The target is the Spindle assembly abnormal protein 6 N-terminal domain-containing protein, from a eukaryote.

Target sequence: MQSIRVELSSEADLFFHYMHVIDEAGFLAIQEQQKLMVEFADYPNVLIRMLNNCIKEPHSHLAVFVMKQDVDARLDFIQNMEYKFVELMSCHFIRSPKEIVQHQIT

Starting minibinder sequence: ESSLEDLYEEVKEYMEEKISDDDDIIEILVIRAKKTGDMLVLFLGEPDGGSPPPPPKSFAGITITIE

Co-folded model of the target and the binder:
Amino acid sequence: MQSIRVELSSEADLFFHYMHVIDEAGFLAIQEQQKLMVEFADYPNVLIRMLNNCIKEPHSHLAVFVMKQDVDARLDFIQNMEYKFVELMSCHFIRSPKEIVQHQIT
Amino acid sequence: ESSLEDLYEEVKEYMEEKISDDDDIIEILVIRAKKTGDMLVLFLGEPDGGSPPPPPKSFAGITITIE
């Protein structure tokens, strides 16, 4: 029953609006596909920690947003290691074209 | 700061090389994350178009909701 919604939006770029929505069944699929050692109950905290690491240690932790021709995008969390970049986790986002006009009311 | 800017360019080139032939990818944005007040703010760069470097972009907000 529980779902997690991650919304990415910009006040300066109104057509930049993406959402990542996932419930436990969806998370189990990405957990298996990506070989994550993360449980669904911990997923929101792991996301917050990865974003905070990008703030606190930007030379070691990076996030990259990849946008595709269609509505698909993904947010990749990457660690800068001594000799390579390591991809830690990837979150699939879908563009939200109708929500892009959120301030049309006044 | 130039060393962080060099890293962002390096990771963008890494991602471009890794996925150059497989997808319908139109933009790759390296996230510059910052926290302002109660919000997590992500500063977004322009896609690498080749010619002159793009101007700095504004930011995107990220919100995580448990329902």
């Amino acid at each position: 029953m529980q779902s997690i919604r991650v919304e990415l939006s910009s006040e300066a770029d109104l057509f930049f609006h993406y959402m990542h929505v996932i419930d436990e069944a969806g998370f189990l699929a990405i957990q298996e596909q990506q070989k994550l050692m993360v449980e669904f109950a911990d997923y929101p905290n792991v996301l917050i920690r990865m974003l905070n690491n990008c703030i606190k240690e930007p030379h070691s932790h990076l996030a990259v947003f990849v946008m595709k021709q269609d509505v698909d995008a993904r947010l990749d969390f990457i660690q800068n290691m001594e000799y390579k970049f390591v991809e830690l986790m990837s979150c699939h986002f879908i563009r939200s074209p109708k929500e892009i006009v959120q301030h049309q009311i006044t | 700061e130039s060393s962080l800017e060099d890293l962002y360019e390096e990771v963008k080139e890494y991602m471009e090389e890794k996925i150059s032939d497989d997808d319908d990818i139109i933009e790759i944005l390296v996230i510059r994350a910052k926290k302002t007040g109660d919000m997590l703010v992500l500063f977004l760069g322009e896609p690498d178009g080749g010619s002159p470097p793009p101007p700095p972009k504004s930011f995107a907000g990220i919100t995580i909701t448990i329902e």

All structures and binding outcomes here were predicted from computer models, not measured.

The first variant made the edits K18R/A33G/L40V in the starting binder, the initial parent. K18, in the binder's helix, had formed a salt bridge with target E87, while A33 and L40, in its first and second strands, had lain against target C54/I55 and L51/I55, respectively. The variant was expected to be a weaker binder. No reliable complex emerged, so the cause was uncertain, although shrinking two side chains may have uncovered a hydrophobic patch.

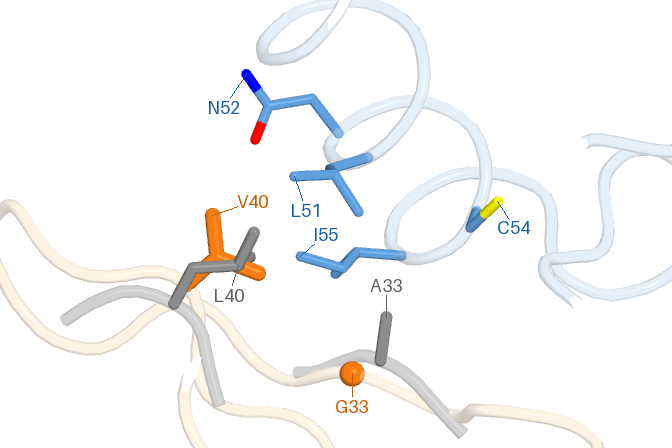
A33G and L40V beside target L51, N52, C54 and I55, with old side chains gray, new ones orange and target residues blue. Each close-up shows one of several predicted models, with close polar atoms joined by dashes; only those that persist from model to model count as bonds in the text.

In L7M/I26V/A60Y, the binder's helical L7 had touched target H59, L62 and F85, its first-strand I26 had met target M67, K68 and Q69, and its third-strand A60 had rested on target L8. Weaker binding was again expected. The model could not place this binder with confidence, leaving the responsible edit unknown.

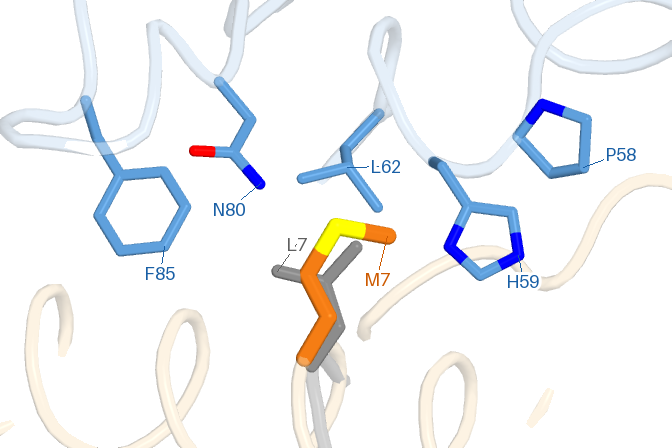
L7M with target P58, H59, L62, N80 and F85.

I25V/L29V/L42A shortened three side chains. Loop residue I25 had contacted target V66 and K68, first-strand L29 had reached target F16 and M67, and second-strand L42 had grazed target L8 and L51. The variant was expected to bind about as well as the parent, which was retained. V25 preserved its contacts, A42 made no consistent ones, and V29 lost target F16 but kept its backbone hydrogen bond to target F65. The lost packing was perhaps dispensable, or offset by small gains elsewhere.

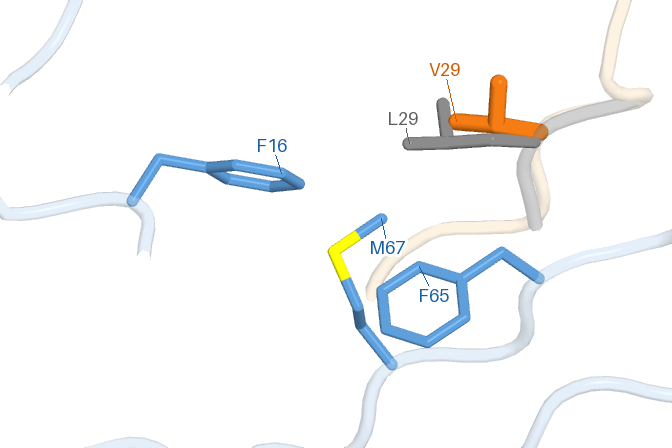
L29V with target F16, F65 and M67.

Next came E27R/L42M/I64D. Binder E27 had paired with the backbone of target M67, L42 had made only glancing contact, and third-strand I64 had rested on target V6. The prediction was for a weaker binder. Without a trustworthy pose no edit could be singled out, but placing aspartate against a hydrophobic surface is usually costly.

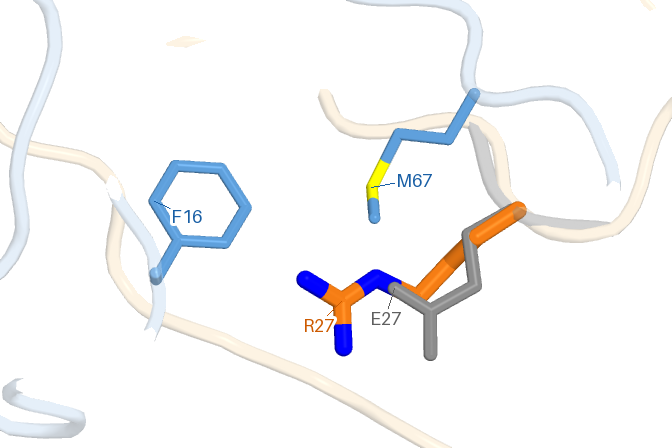
E27R with target F16 and M67.

V11L/V30L enlarged helical V11, which had sat against target L62, I78 and F85, and first-strand V30, which had brushed target A63. This variant was expected to bind more weakly. L11 additionally reached target V64 and L30 gained nothing, while binder M15 and K18 lost packing against target I78 and E87. The added bulk may have nudged the helix, though the two edits could not be separated.

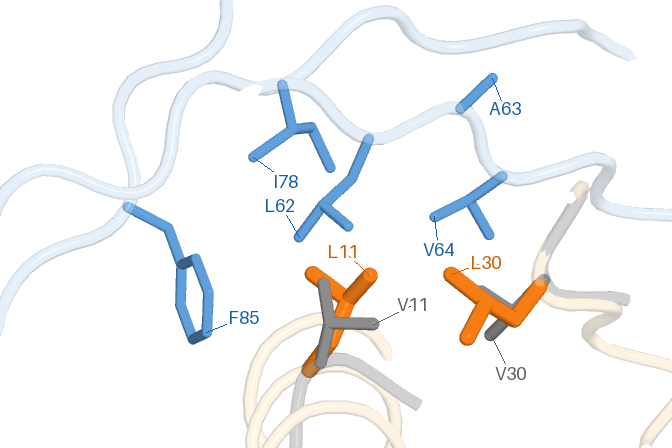
V11L and V30L with target L62, A63, V64, I78 and F85.

K18T/I25L replaced the binder's salt-bridge partner for target E87 and the loop residue lying on target V66 and K68. A weaker binder was expected, and no dependable structure was obtained. Threonine cannot form a salt bridge, but the altered loop could also have contributed.

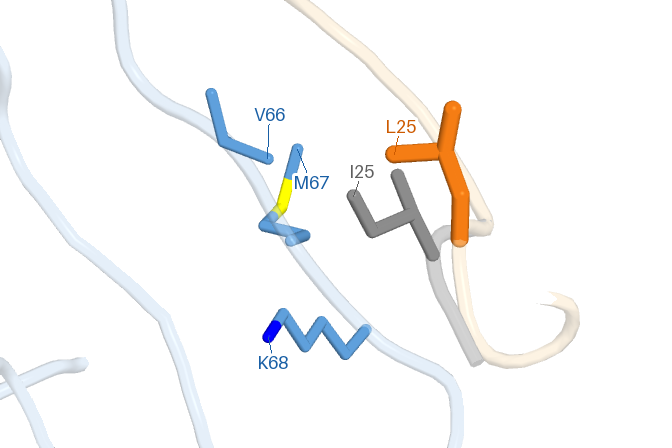
I25L with target V66, M67 and K68.

The single edit R32V changed a first-strand binder residue with no persistent target contact. It was expected to give a weaker binder than the parent. V32 likewise stayed clear of the target, so the contacts did not explain the result.

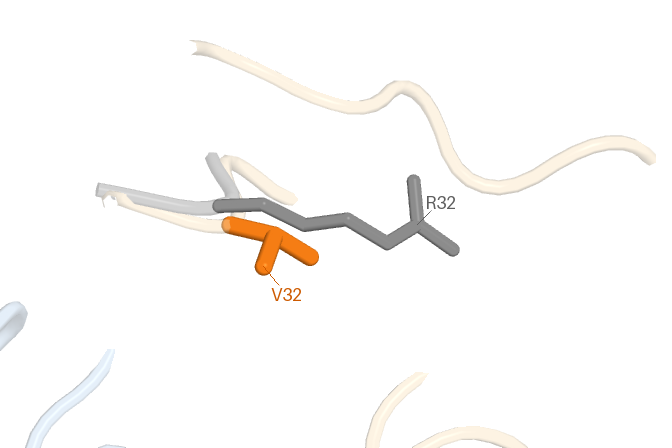
R32V, with no target residue near enough to be drawn.

V11L/L40F/F59T combined edits in the helix and two strands. V11 had touched target L62, I78 and F85, L40 had covered target L51 and I55, and the backbone of F59 had hydrogen-bonded to target S10. The variant was expected to be a stronger binder and became the parent. L11 added target V64, F40 spread onto target I48 and N52, and T59 kept the hydrogen bond. Broader coverage of the target's helix by the aromatic ring was a plausible reason, especially as V11L had appeared in an unfavorable pair earlier, but no edit was tested alone.

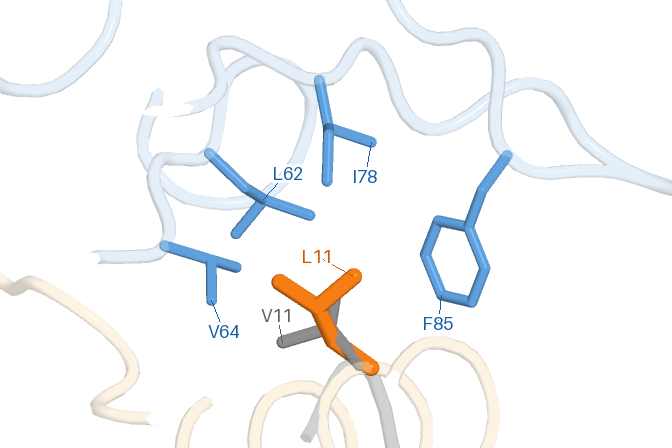
V11L with target L62, V64, I78 and F85.

E67N altered the binder's last residue, which had paired with the backbone of target S3 and formed a salt bridge with target R5. This edit was expected to weaken binding. N67 retained the backbone bond but lost the salt bridge, suggesting that the negative charge mattered at this end of the strand.

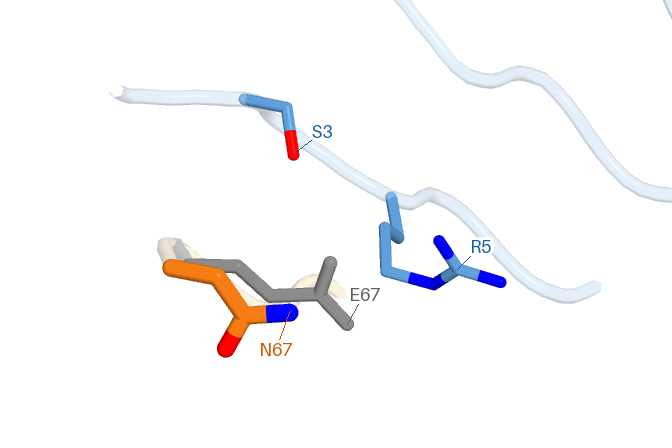
E67N with target S3 and R5.

L11F put an aromatic ring where the binder's leucine had nestled among target L62, V64, I78 and F85. The model pointed to a weaker binder. F11 touched the same residues, while binder K18 and I62 lost packing on target E87 and L51. The ring was probably too bulky for a space that leucine already filled.

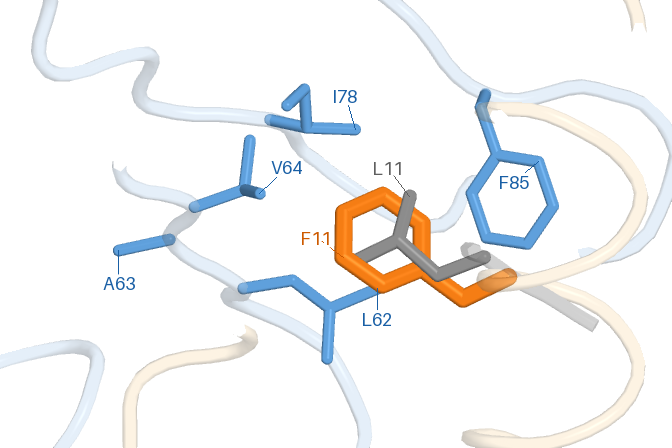
L11F with target L62, A63, V64, I78 and F85.

In I28M/A33R/F40L, first-strand I28 had skimmed target V64 and F65, A33 had touched target I55, and F40 had spanned target I48, L51, N52 and I55. Expected binding was essentially unchanged, and the parent stayed. M28 remained marginal and L40 made no lasting contact, but R33 hydrogen-bonded to target N52 while still lying on I55. This bond, with new polar contacts from binder Y14 and D24, may have compensated for the missing ring.

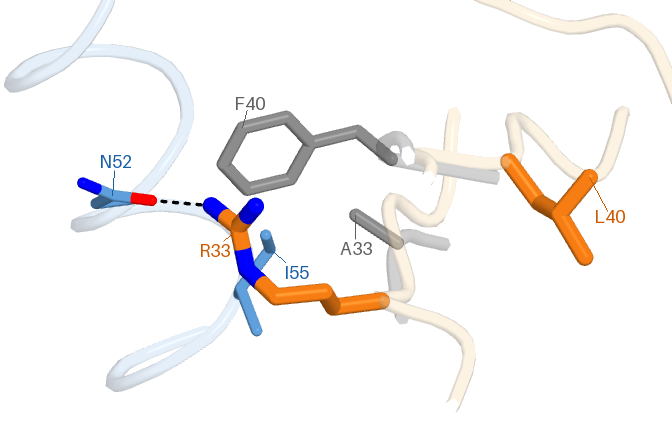
F40L and A33R with target N52 and I55, the old binder superimposed on the new pose.

G61I added a side chain in the binder's third strand, where glycine had made a backbone hydrogen bond with target S9. The result was expected to be a stronger binder and was carried forward as the parent. I61 itself kept just that bond, but binder I62, I64 and E67 gained packing on target L8, L47 and R5. Isoleucine favors an extended backbone much more than glycine does, so it probably steadied the strand.

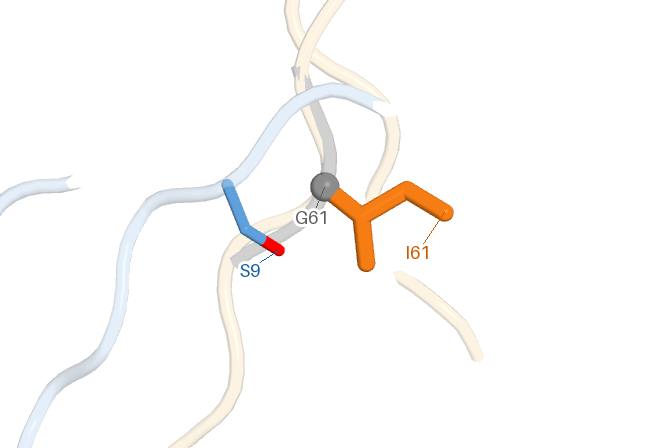
G61I beside target S9.

I28N/F40I changed binder I28, only loosely touching target V64 and F65, and F40, the ring on the target's helix. This variant was expected to be a much weaker binder. N28 remained peripheral, and I40 held target L51 and I55 but lost I48 and N52. Reduced coverage without a compensating bond may have hurt, as may asparagine's poor fit to a strand.

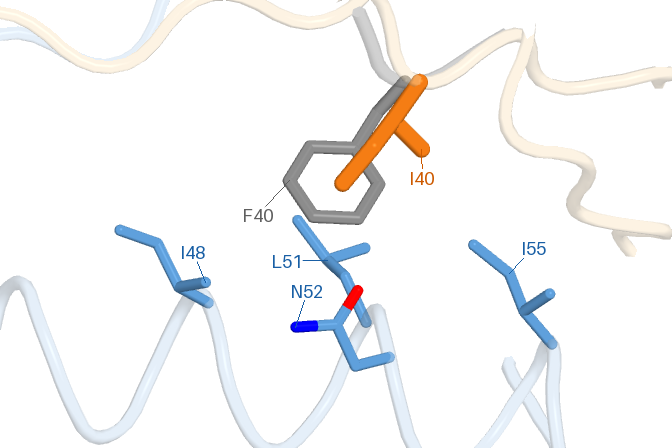
F40I with target I48, L51, N52 and I55.

D22E/V30I/F40G edited the same ring together with loop residue D22, which had lacked a regular target partner, and V30, at the edge of target A63. Far weaker binding was expected. E22 gained a salt bridge with target R74 and I30 reached target V64, but G40 lost all steady contact. Those gains apparently could not offset the exposed hydrophobic patch, and glycine may also have loosened the binder's sheet.

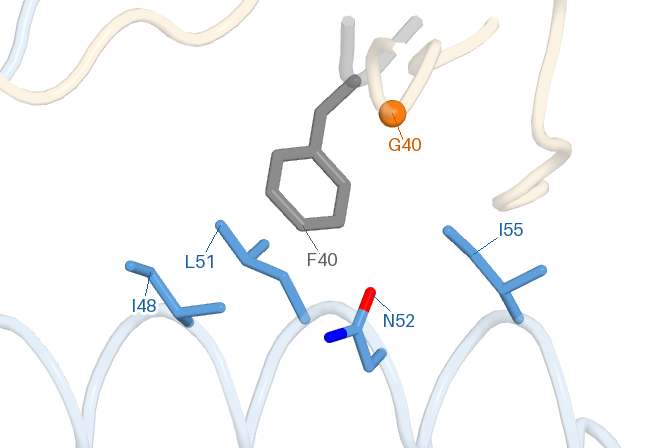
F40G with target I48, L51, N52 and I55.

K18E/I31R reversed the charge facing target E87 and replaced first-strand I31, which had bonded to the backbone of target A63 and packed against A63, V64 and F65. The expectation was a much weaker binder. E18 lost the salt bridge, and R31 only grazed target A63, with no backbone bond. Either charge repulsion or disrupted strand pairing could have been responsible.

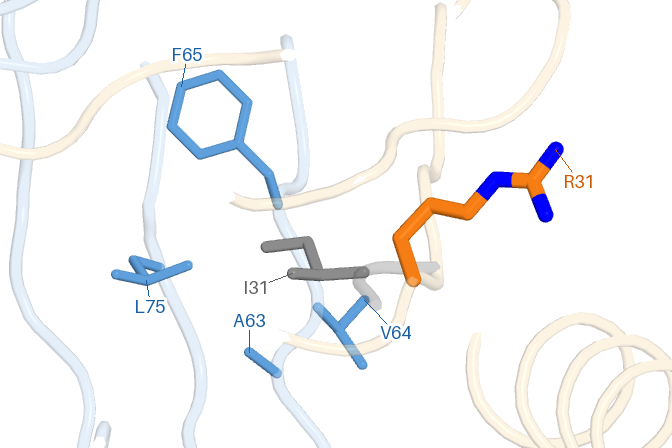
I31R with target A63, V64, F65 and L75.

E27Y/E67R replaced two binder glutamates: E27 had paired with the backbone of target M67, and E67 had engaged target S3 and R5. This variant was expected to bind far more weakly. Both backbone bonds survived and Y27 lay against target M67, but R67 set a positive charge beside target R5. Repulsion there was the likely cause, consistent with E67N, although a contribution from Y27 could not be excluded.

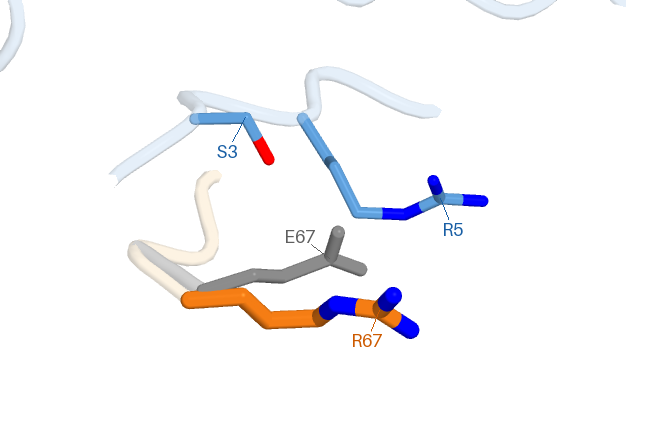
E67R with target S3 and R5.

I19F/I25V changed helical I19, which had touched target V66, and loop residue I25, which had touched target V66 and K68. The variant was expected to be a stronger binder and replaced the parent. V25 kept its contacts, while F19 extended to target R74, even as binder K18 came near that like charge. An aromatic ring can stack against arginine, which may explain the gain, though I19F was never tested alone.

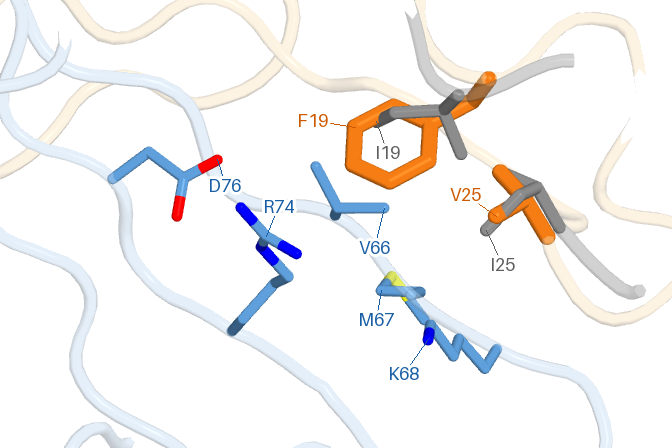
I25V and I19F with target V66, M67, K68, R74 and D76.

This last variant was the best overall. It carried V11L/I19F/I25V/L40F/F59T/G61I, had a confidently modelled interface, and was expected to be a far stronger binder than the starting design.

Final sequence: ESSLEDLYEELKEYMEEKFSDDDDVIEILVIRAKKTGDMFVLFLGEPDGGSPPPPPKSTAIITITIE

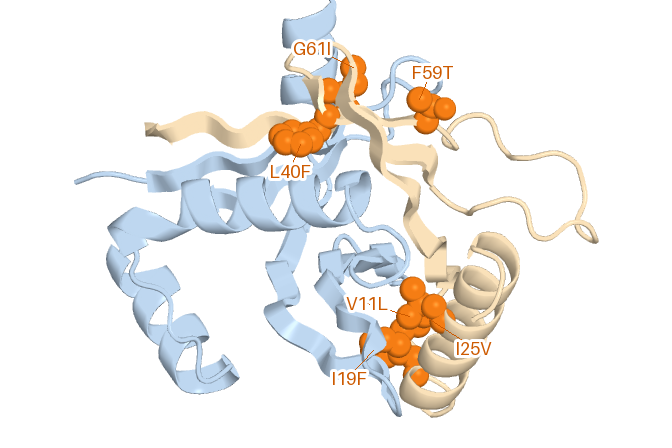
The whole final complex, with the target pale blue, the binder pale orange and side chains that differ from the start as orange spheres.

For this target, the predictions favored backbone pairing along two strands: binder residues 26–31 with target A63–M67, and binder residues 61–67 with target S3–S9. They favored strand-forming hydrophobic side chains at binder positions 31, 61, 62 and 64, with isoleucine preferred to glycine at 61. The binder's helix covered target L62, V64, I78 and F85, with leucine preferred to phenylalanine at position 11. The best design also placed aromatic rings at 19, against target V66 and R74, and at 40, against target L51, N52 and I55, though neither was isolated and leucine at 40 was tolerated alongside M28 and R33.

Complementary charges were favored too: glutamate at binder 67 for target R5 and, less certainly, lysine at 18 for target E87. The predictions argued against reversing those charges, putting charged residues at 31 or 64, using glycine or β-branched residues at 40, and assuming that a residue without target contacts, such as binder R32, can be changed freely.